Designing a minibinder against an SMI1/KNR4 family protein

The target is an SMI1/KNR4 family protein from Streptomycetaceae.

Target sequence: MDAHLTRLFALLGPASGPGAAAEDWQRMEAELGVTLPADLKARTERYAPVRLNGSVHLSNPSTEANGLGPYICETVEAYRDCEFTEENFPGFAEQPAFGGPYGLIPVSGTPHGEHVFLHRGPGDGDWSVVVYAGADEEFHRYPMSFAEWLRRYLDGESVAGPGSAQVVPGPVRIEDLPTRPGAAASTERLGPPR

Starting binder sequence: SELSELIHEVIRLFIEVQGADDDEEREEVFDKLDELAEELEELGSDAAERLRELVEEFVERFRRSSPSYDEDPHRAYLRFWRELKRIRREDRQ

Structure prediction before any mutation:
């Protein structure tokens, strides 16, 4: 098992359902024309949709509310309409597309104007995390897996744009989000002690 | 430019609304957005007027109906962000 994924499970605690089903990943990926990395899937198969530390919102392909498919579709559409230029992509050799087999695929966002994308270009064997930092209006690449990125983010490291480090002391706060439209408000719990 | 600086301020205030956990803090941010809309009215350009209208739409949508943690406020924010970029682009021409 990936060491970062193992660390994430230690931070998030025992599996809590409903987690994503394998066939729902296949259906969503086929419908959207995207491919997503195995570590994202492994994490998402253990947990219902959640918000972590009042910040990162993690959807699920298997739930009617907080569904990852609609999230990706709507976010890609919005980003394609924004007409970004090279000024928004400092340090990138080439401006990537949004969505598609080799584009930026949005998988999370925060209440601080950030969107978190996963990216693997046509000649690139490894995944990267790309964060749009709305306050800076810039995309920042972090050459690491989703599991590593999320672990570092939860550890308070600066991986969501320059100066984004934010230490949240104590166990991870976990909000279990509704899985159906009209369901009761989210419930909150704590992960294990660090 | 002066409008460019106000666009950045709008961005900061939209983010502050999303991150506020306290009704008093949140209301203070909306008061600042109201003041900014008055500043935009004084500028009088077509771009400033469109930004003022966008700010007022944001306030109308969110002042009394806070997005819950059960919703993804970033989609709503992203739509307003898209319009801000259009205003900035058109003004630069």
């Amino acid at each position: 098992m990936d060491a970062h994924l193992t660390r994430l499970f230690a931070l998030l605690g025992p599996a809590s359902g409903p987690g994503a089903a394998a066939e729902d990943w296949q259906r969503m990926e086929a419908e959207l024309g995207v491919t997503l990395p195995a570590d994202l899937k492994a994490r998402t198969e253990r947990y219902a949709p959640v918000r972590l530390n009042g910040s990162v919102h993690l959807s699920n392909p298997s739930t009617e509310a907080n569904g990852l498919g609609p999230y990706i579709c709507e976010t890609v559409e919005a980003y394609r309409d924004c007409e970004f230029t090279e000024e928004n992509f400092p340090g990138f050799a080439e401006q990537p597309a949004f969505g598609g087999p080799y584009g930026l695929i949005p998988v999370s966002g925060t209440p601080h104007g950030e969107h978190v994308f996963l990216h693997r270009g046509p000649g690139d064997g490894d995944w990267s995390v790309v964060v749009y930092a709305g306050a800076d209006e810039e995309f920042h690449r972090y050459p690491m897996s989703f599991a590593e990125w999320l672990r570092r983010y939860l550890d308070g490291e600066s991986v969501a744009g320059p100066g984004s480090a934010q230490v949240v002391p104590g166990p991870v706060r976990i909000e279990d989000l509704p899985t159906r439209p009209g369901a009761a408000a989210s419930t909150e719990r704590l992960g294990p002690p660090r | 430019s002066e409008l460019s600086e106000l666009i950045h301020e709008v961005i900061r205030l939209f983010i502050e609304v999303q991150g506020a956990d306290d009704d008093e803090e949140r209301e203070e941010v909306f008061d600042k957005l109201d003041e900014l809309a008055e500043e935009l009215e004084e500028l009088g350009s077509d771009a400033a007027e469109r930004l003022r209208e966008l700010v007022e739409e944001f306030v109308e949508r969110f002042r009394r109906s806070s997005p819950s943690y059960d919703e993804d406020p970033h989609r709503a924010y992203l739509r307003f962000w898209r319009e801000l970029k259009r205003i900035r682009r058109e003004d630069r021409q």

All structures and binding effects described here are computed, and none is measured.

1. The D70M variant is predicted to bind more weakly than the running best, here the starting design. Asp70, in a binder loop, rests against target Pro178. Methionine removes the charge and adds a longer, nonpolar side chain. That might seem to suit a proline neighbor, but the binder can no longer be placed reliably, so the new contacts are unknown. Asp70 stays.

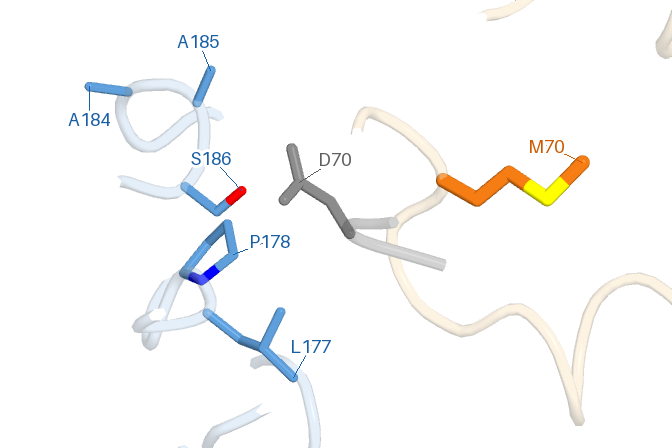
D70M near target Leu177, Pro178 and Ser186, with the old side chain in gray, the new one in orange and target residues in blue. Each close-up shows one of several predicted models, with close polar atoms joined by dashes; the discussion ignores those that don't recur across predictions.

2. Following I15S, the binder is expected to hold the target less tightly. Ile15, in binder helix 1, lies against target His112, Gly113 and Ala135, whereas the serine variant has no dependable docking position. A small polar side chain probably cannot cover this patch as a branched hydrocarbon does. Ile15 is kept.

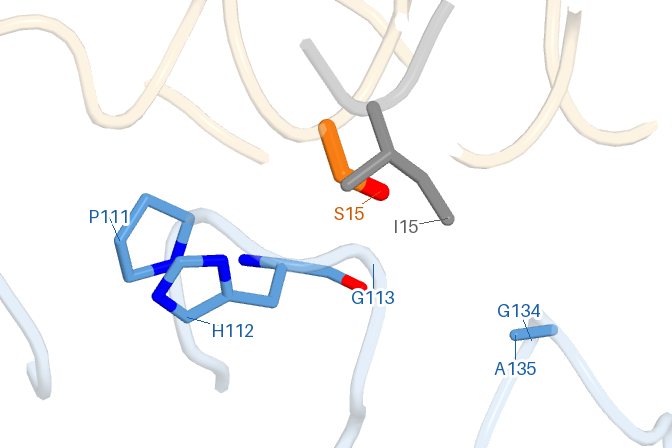
I15S beside target His112, Gly113, Gly134 and Ala135.

3. Computed for L78Y: much weaker binding to the target. Leu78, in binder helix 4, sits against target Ala78 and His115. With tyrosine, the arrangement of the complex becomes uncertain. The site may fit leucine's shape too closely to accept a large, rigid ring with a polar tip. The substitution is dropped.

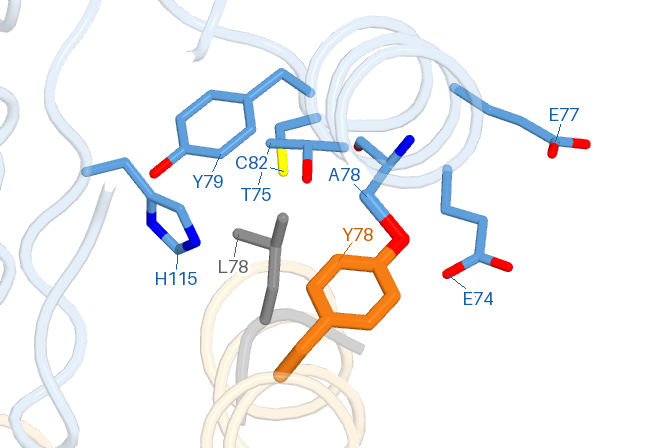
L78Y among target Thr75, Ala78, Tyr79 and His115.

4. Against the running best, the H8Y variant is predicted to bind far more weakly. His8, in binder helix 1, makes a hydrogen bond to target Glu137, and the variant yields no trustworthy model of the complex. Tyrosine can also donate a hydrogen bond, but its hydroxyl lies farther from the backbone and may miss the carboxylate. His8 remains.

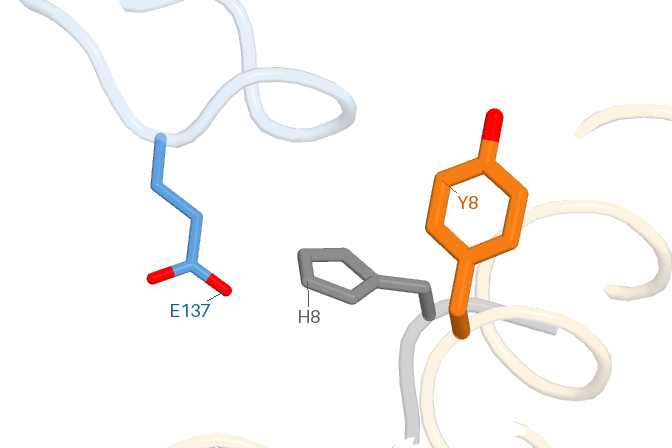
H8Y with target Glu137.

5. With R75F, the binder is expected to grip the target much less tightly. Arg75, in binder helix 4, leans on target Tyr71 and forms a salt bridge with target Glu74. Phenylalanine could in principle meet the aromatic ring, but it cannot pair with the acid. Losing that pairing is a plausible cause, although the variant's placement is too doubtful to show it. Arg75 is retained.

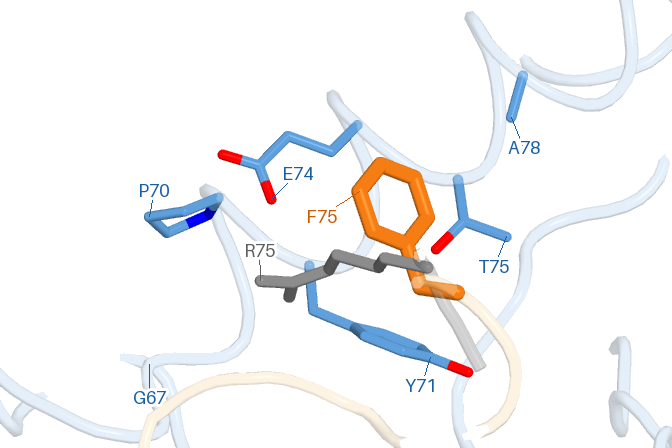
R75F near target Tyr71, Glu74 and Thr75.

6. For R82K, the calculation gives essentially unaltered binding. Arg82, in binder helix 4, forms a salt bridge with target Asp81. Lysine keeps the bridge and also lies against that aspartate, which suggests that either positive side chain can serve here. With no clear gain, the running best keeps arginine.

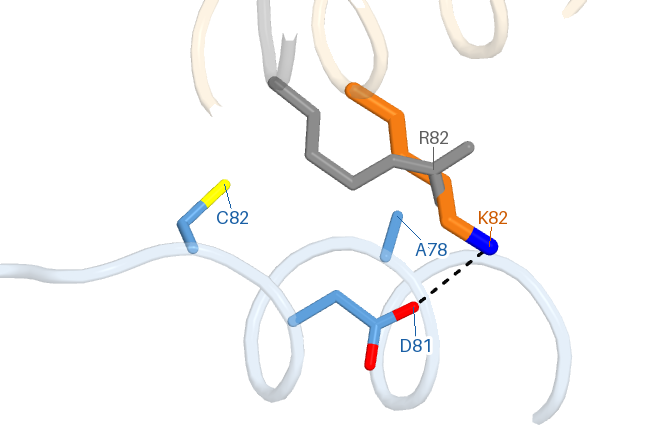
R82K beside target Ala78, Asp81 and Cys82.

7. Compared with the running best, the Y77F variant has far weaker predicted binding. Tyr77, in binder helix 4, has no consistent target contact in the starting design, yet removing only its hydroxyl leaves the binding mode unresolved. The contacts do not explain this. The hydroxyl might support the binder's own structure or a polar interaction not seen in the model. Tyr77 stays.

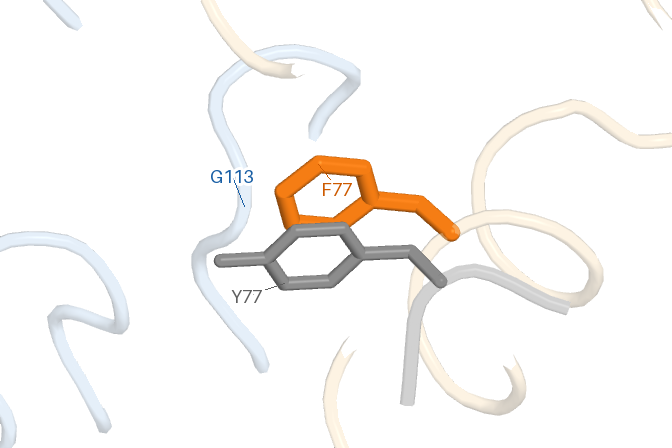
Y77F with target Gly113.

8. Following R12K, the binder is predicted to bind more tightly. Neither arginine nor lysine at this position in binder helix 1 touches the target consistently. Elsewhere, binder Arg82 gains a contact with target Glu77, so the benefit may be indirect, but no local contact accounts for it. R12K is carried forward in the new running best.

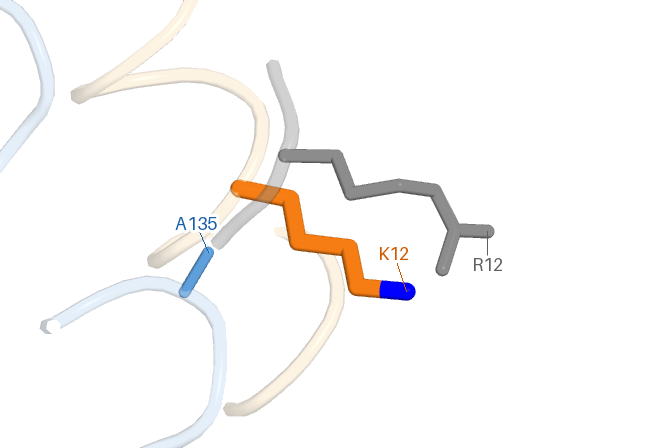
R12K with target Ala135.

9. Computed for L78M: weaker binding to the target. In the running best, binder Leu78 meets Thr75 and Ala78 on a target helix, and methionine meets the same residues. Contacts alone therefore do not explain the loss. Taken with L78Y, the result suggests that compact, branched leucine fits better than either a flexible chain or a bulky ring. Leu78 is kept.

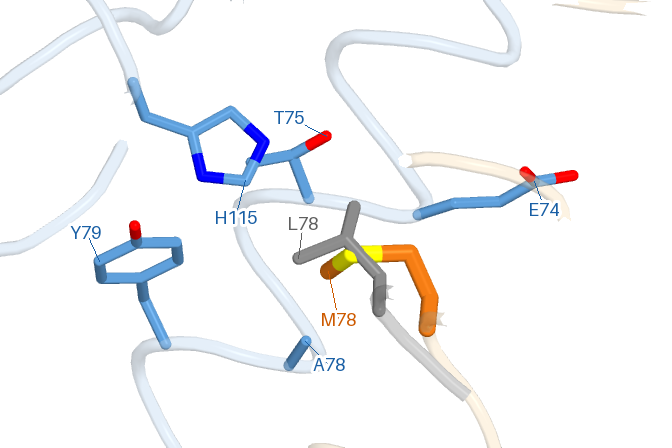
L78M among target Glu74, Thr75, Ala78 and His115.

10. The I15V variant is modelled as binding far more weakly than the running best. Binder Ile15 covers target His112, Gly113, Gly134 and Ala135, while valine gives no reliable docked structure. Valine is still nonpolar and branched, but is one carbon smaller. Together with I15S, this suggests that the binder needs enough reach to meet a surface where glycines offer only backbone. Ile15 remains.

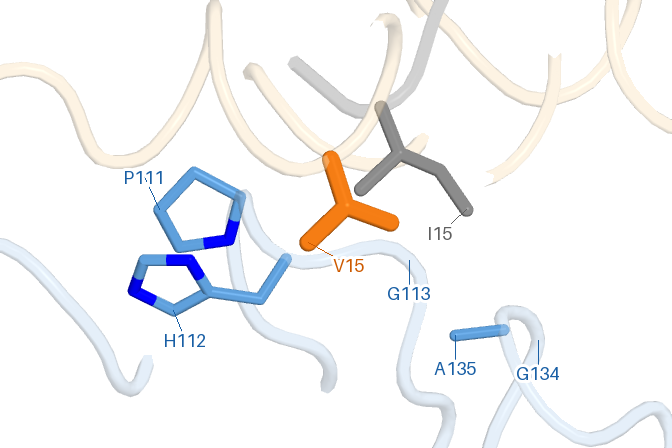
I15V beside target His112, Gly113, Gly134 and Ala135.

11. After D72L, the binder is expected to hold the target less tightly. Asp72, in the binder loop before helix 4, touches target His57. Leucine keeps that contact and also reaches target Asn66, but binder Trp81 loses its contacts with target Cys82 and Tyr132. A local gain may thus come at the cost of how helix 4 sits. The substitution is not kept.

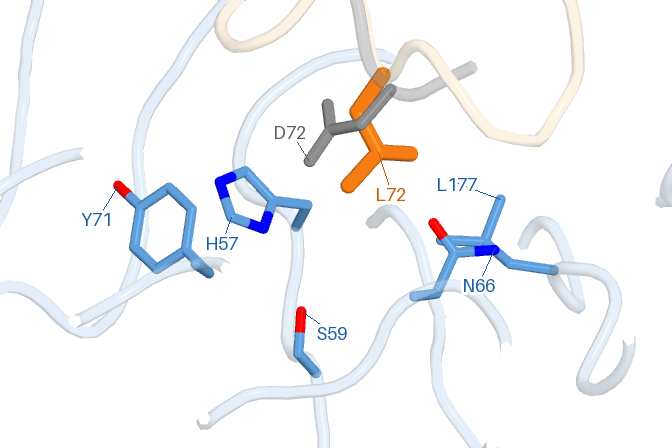
D72L near target His57, Asn66 and Tyr71.

12. The prediction for D70K is weaker binding. In the running best, binder Asp70 lies against target Pro181, whereas lysine only grazes target Arg51. Binder Glu71 gains a backbone hydrogen bond to that arginine, but binder Tyr69 parts from target Pro178 and Ser186, and binder Trp81 from target Cys82. Since methionine also fares worse here, the short, acidic aspartate may help position the loop. Asp70 stays.

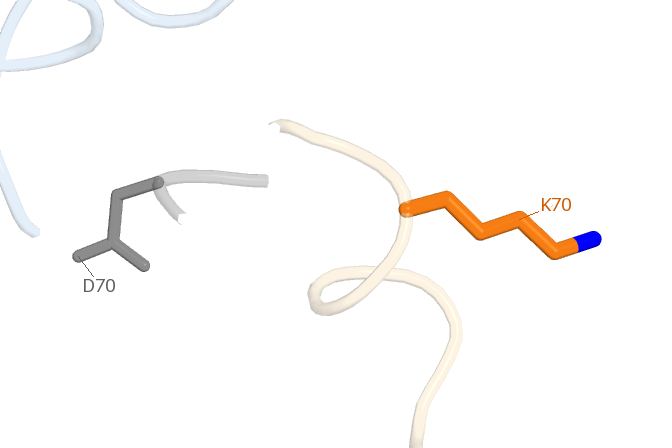
D70K with the old binder laid onto the new pose, and no target residue close enough to be drawn.

13. Set against the running best, the K85H variant is predicted to bind tighter. Lys85, in binder helix 4, touches target Cys82 and forms a salt bridge with target Glu137. Histidine keeps the cysteine contact and gives up the bridge, while binder Tyr69 loses touch with target Ser186. These losses do not explain the gain. A compact ring may suit the surface around the cysteine better than a long, charged chain. K85H joins R12K in the running best.

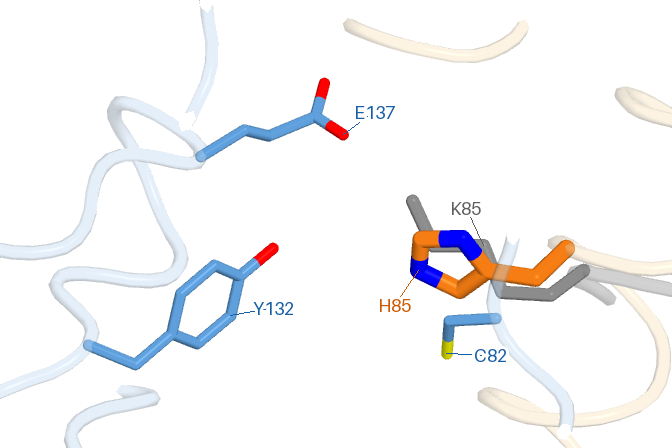
K85H beside target Cys82, Tyr132 and Glu137.

14. Following H8Y, this time on the R12K+K85H background, the binder is expected to bind less tightly. Binder His8 both rests on target Glu137 and hydrogen bonds to it, whereas tyrosine merely brushes target Ala135 and Glu137. Binder Ile15 also loses target Gly134, and binder Trp81 loses target Tyr79 and Cys82. The larger ring appears to forfeit the hydrogen bond and disturb the seating of both helices. His8 is retained.

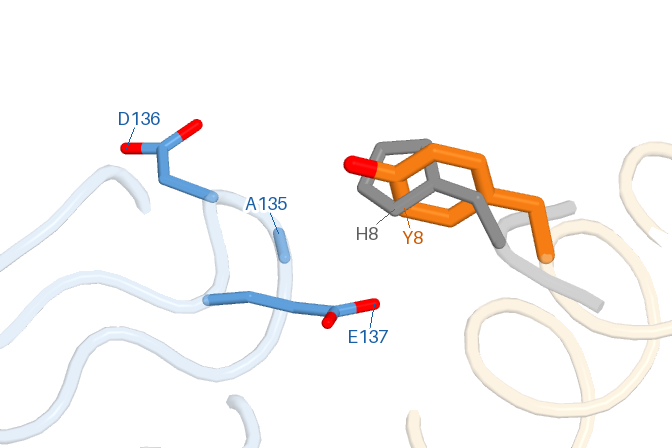
H8Y near target Ala135, Asp136 and Glu137.

15. Computed for W81M: tighter binding to the target. Trp81, in binder helix 4, lies against target Tyr79, Cys82 and Tyr132, and methionine keeps the contacts with Tyr79 and Cys82. Binder His8 gains a hydrogen bond to the backbone of target Ala135 and a contact with target Asp136, and binder Leu78 reaches target Glu74. In exchange, binder Gln18 leaves target Pro111, and binder Arg89 loses a hydrogen bond to the backbone of target Asp81. The slimmer, flexible side chain may let the helices settle more favorably. W81M is carried forward.

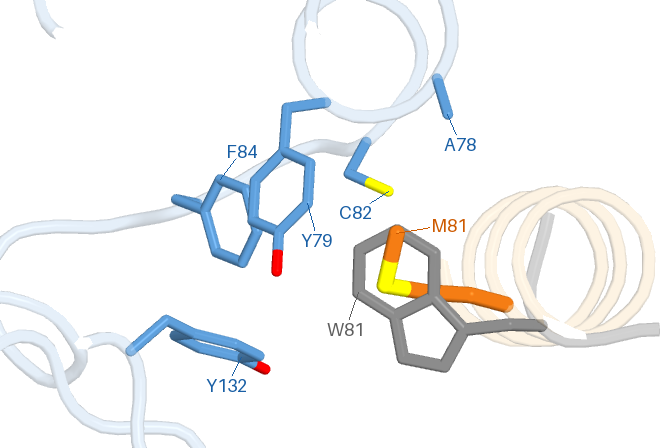
W81M among target Tyr79, Cys82, Phe84 and Tyr132.

The best design overall is R12K+K85H+W81M. It is predicted to bind far better than the starting design, and its interface is modelled with confidence.

Final binder sequence: SELSELIHEVIKLFIEVQGADDDEEREEVFDKLDELAEELEELGSDAAERLRELVEEFVERFRRSSPSYDEDPHRAYLRFMRELHRIRREDRQ

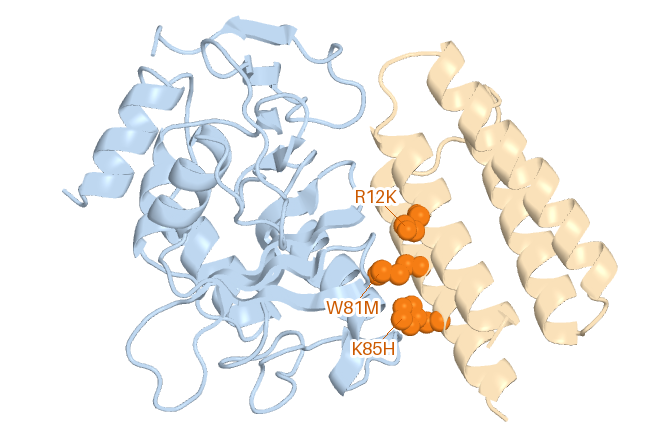
The whole final complex, with the target in pale blue, the binder in pale orange and the side chains changed by R12K+K85H+W81M as orange spheres.

The predictions favor a binder that presents closely fitted nonpolar side chains from helices 1 and 4, along with polar partners for the target's acids. On binder helix 1, position 15 favors isoleucine over smaller residues to cover target His112, Gly113, Gly134 and Ala135. Position 8 favors histidine, which hydrogen bonds to target Glu137 and the backbone of target Ala135. Lysine is preferred to arginine at position 12, for reasons that remain unclear.

On binder helix 4, the models favor Leu78 against target Thr75 and Ala78, Met81 against target Tyr79 and Cys82, and His85 against target Cys82 and Phe84. Binder Tyr77, which meets target His115 in the final complex, does much better with its hydroxyl. Binder Arg75, Arg82, Arg88 and Arg89 pair with target Glu74, Asp81, Glu137 and Glu83, respectively, and lysine serves about as well at position 82. Binder Ile11 touches target Glu137, and binder His74 hydrogen bonds to target His115. These last two positions, like 88 and 89, are untested, so their importance rests on modelled contacts alone.

In the binder, the predictions argue against tyrosine at position 8, smaller side chains at 15, phenylalanine at 75 or 77, and tyrosine or methionine at 78. They also favor keeping the binder's loop residues Asp70 and Asp72, even though neither is part of the final interface.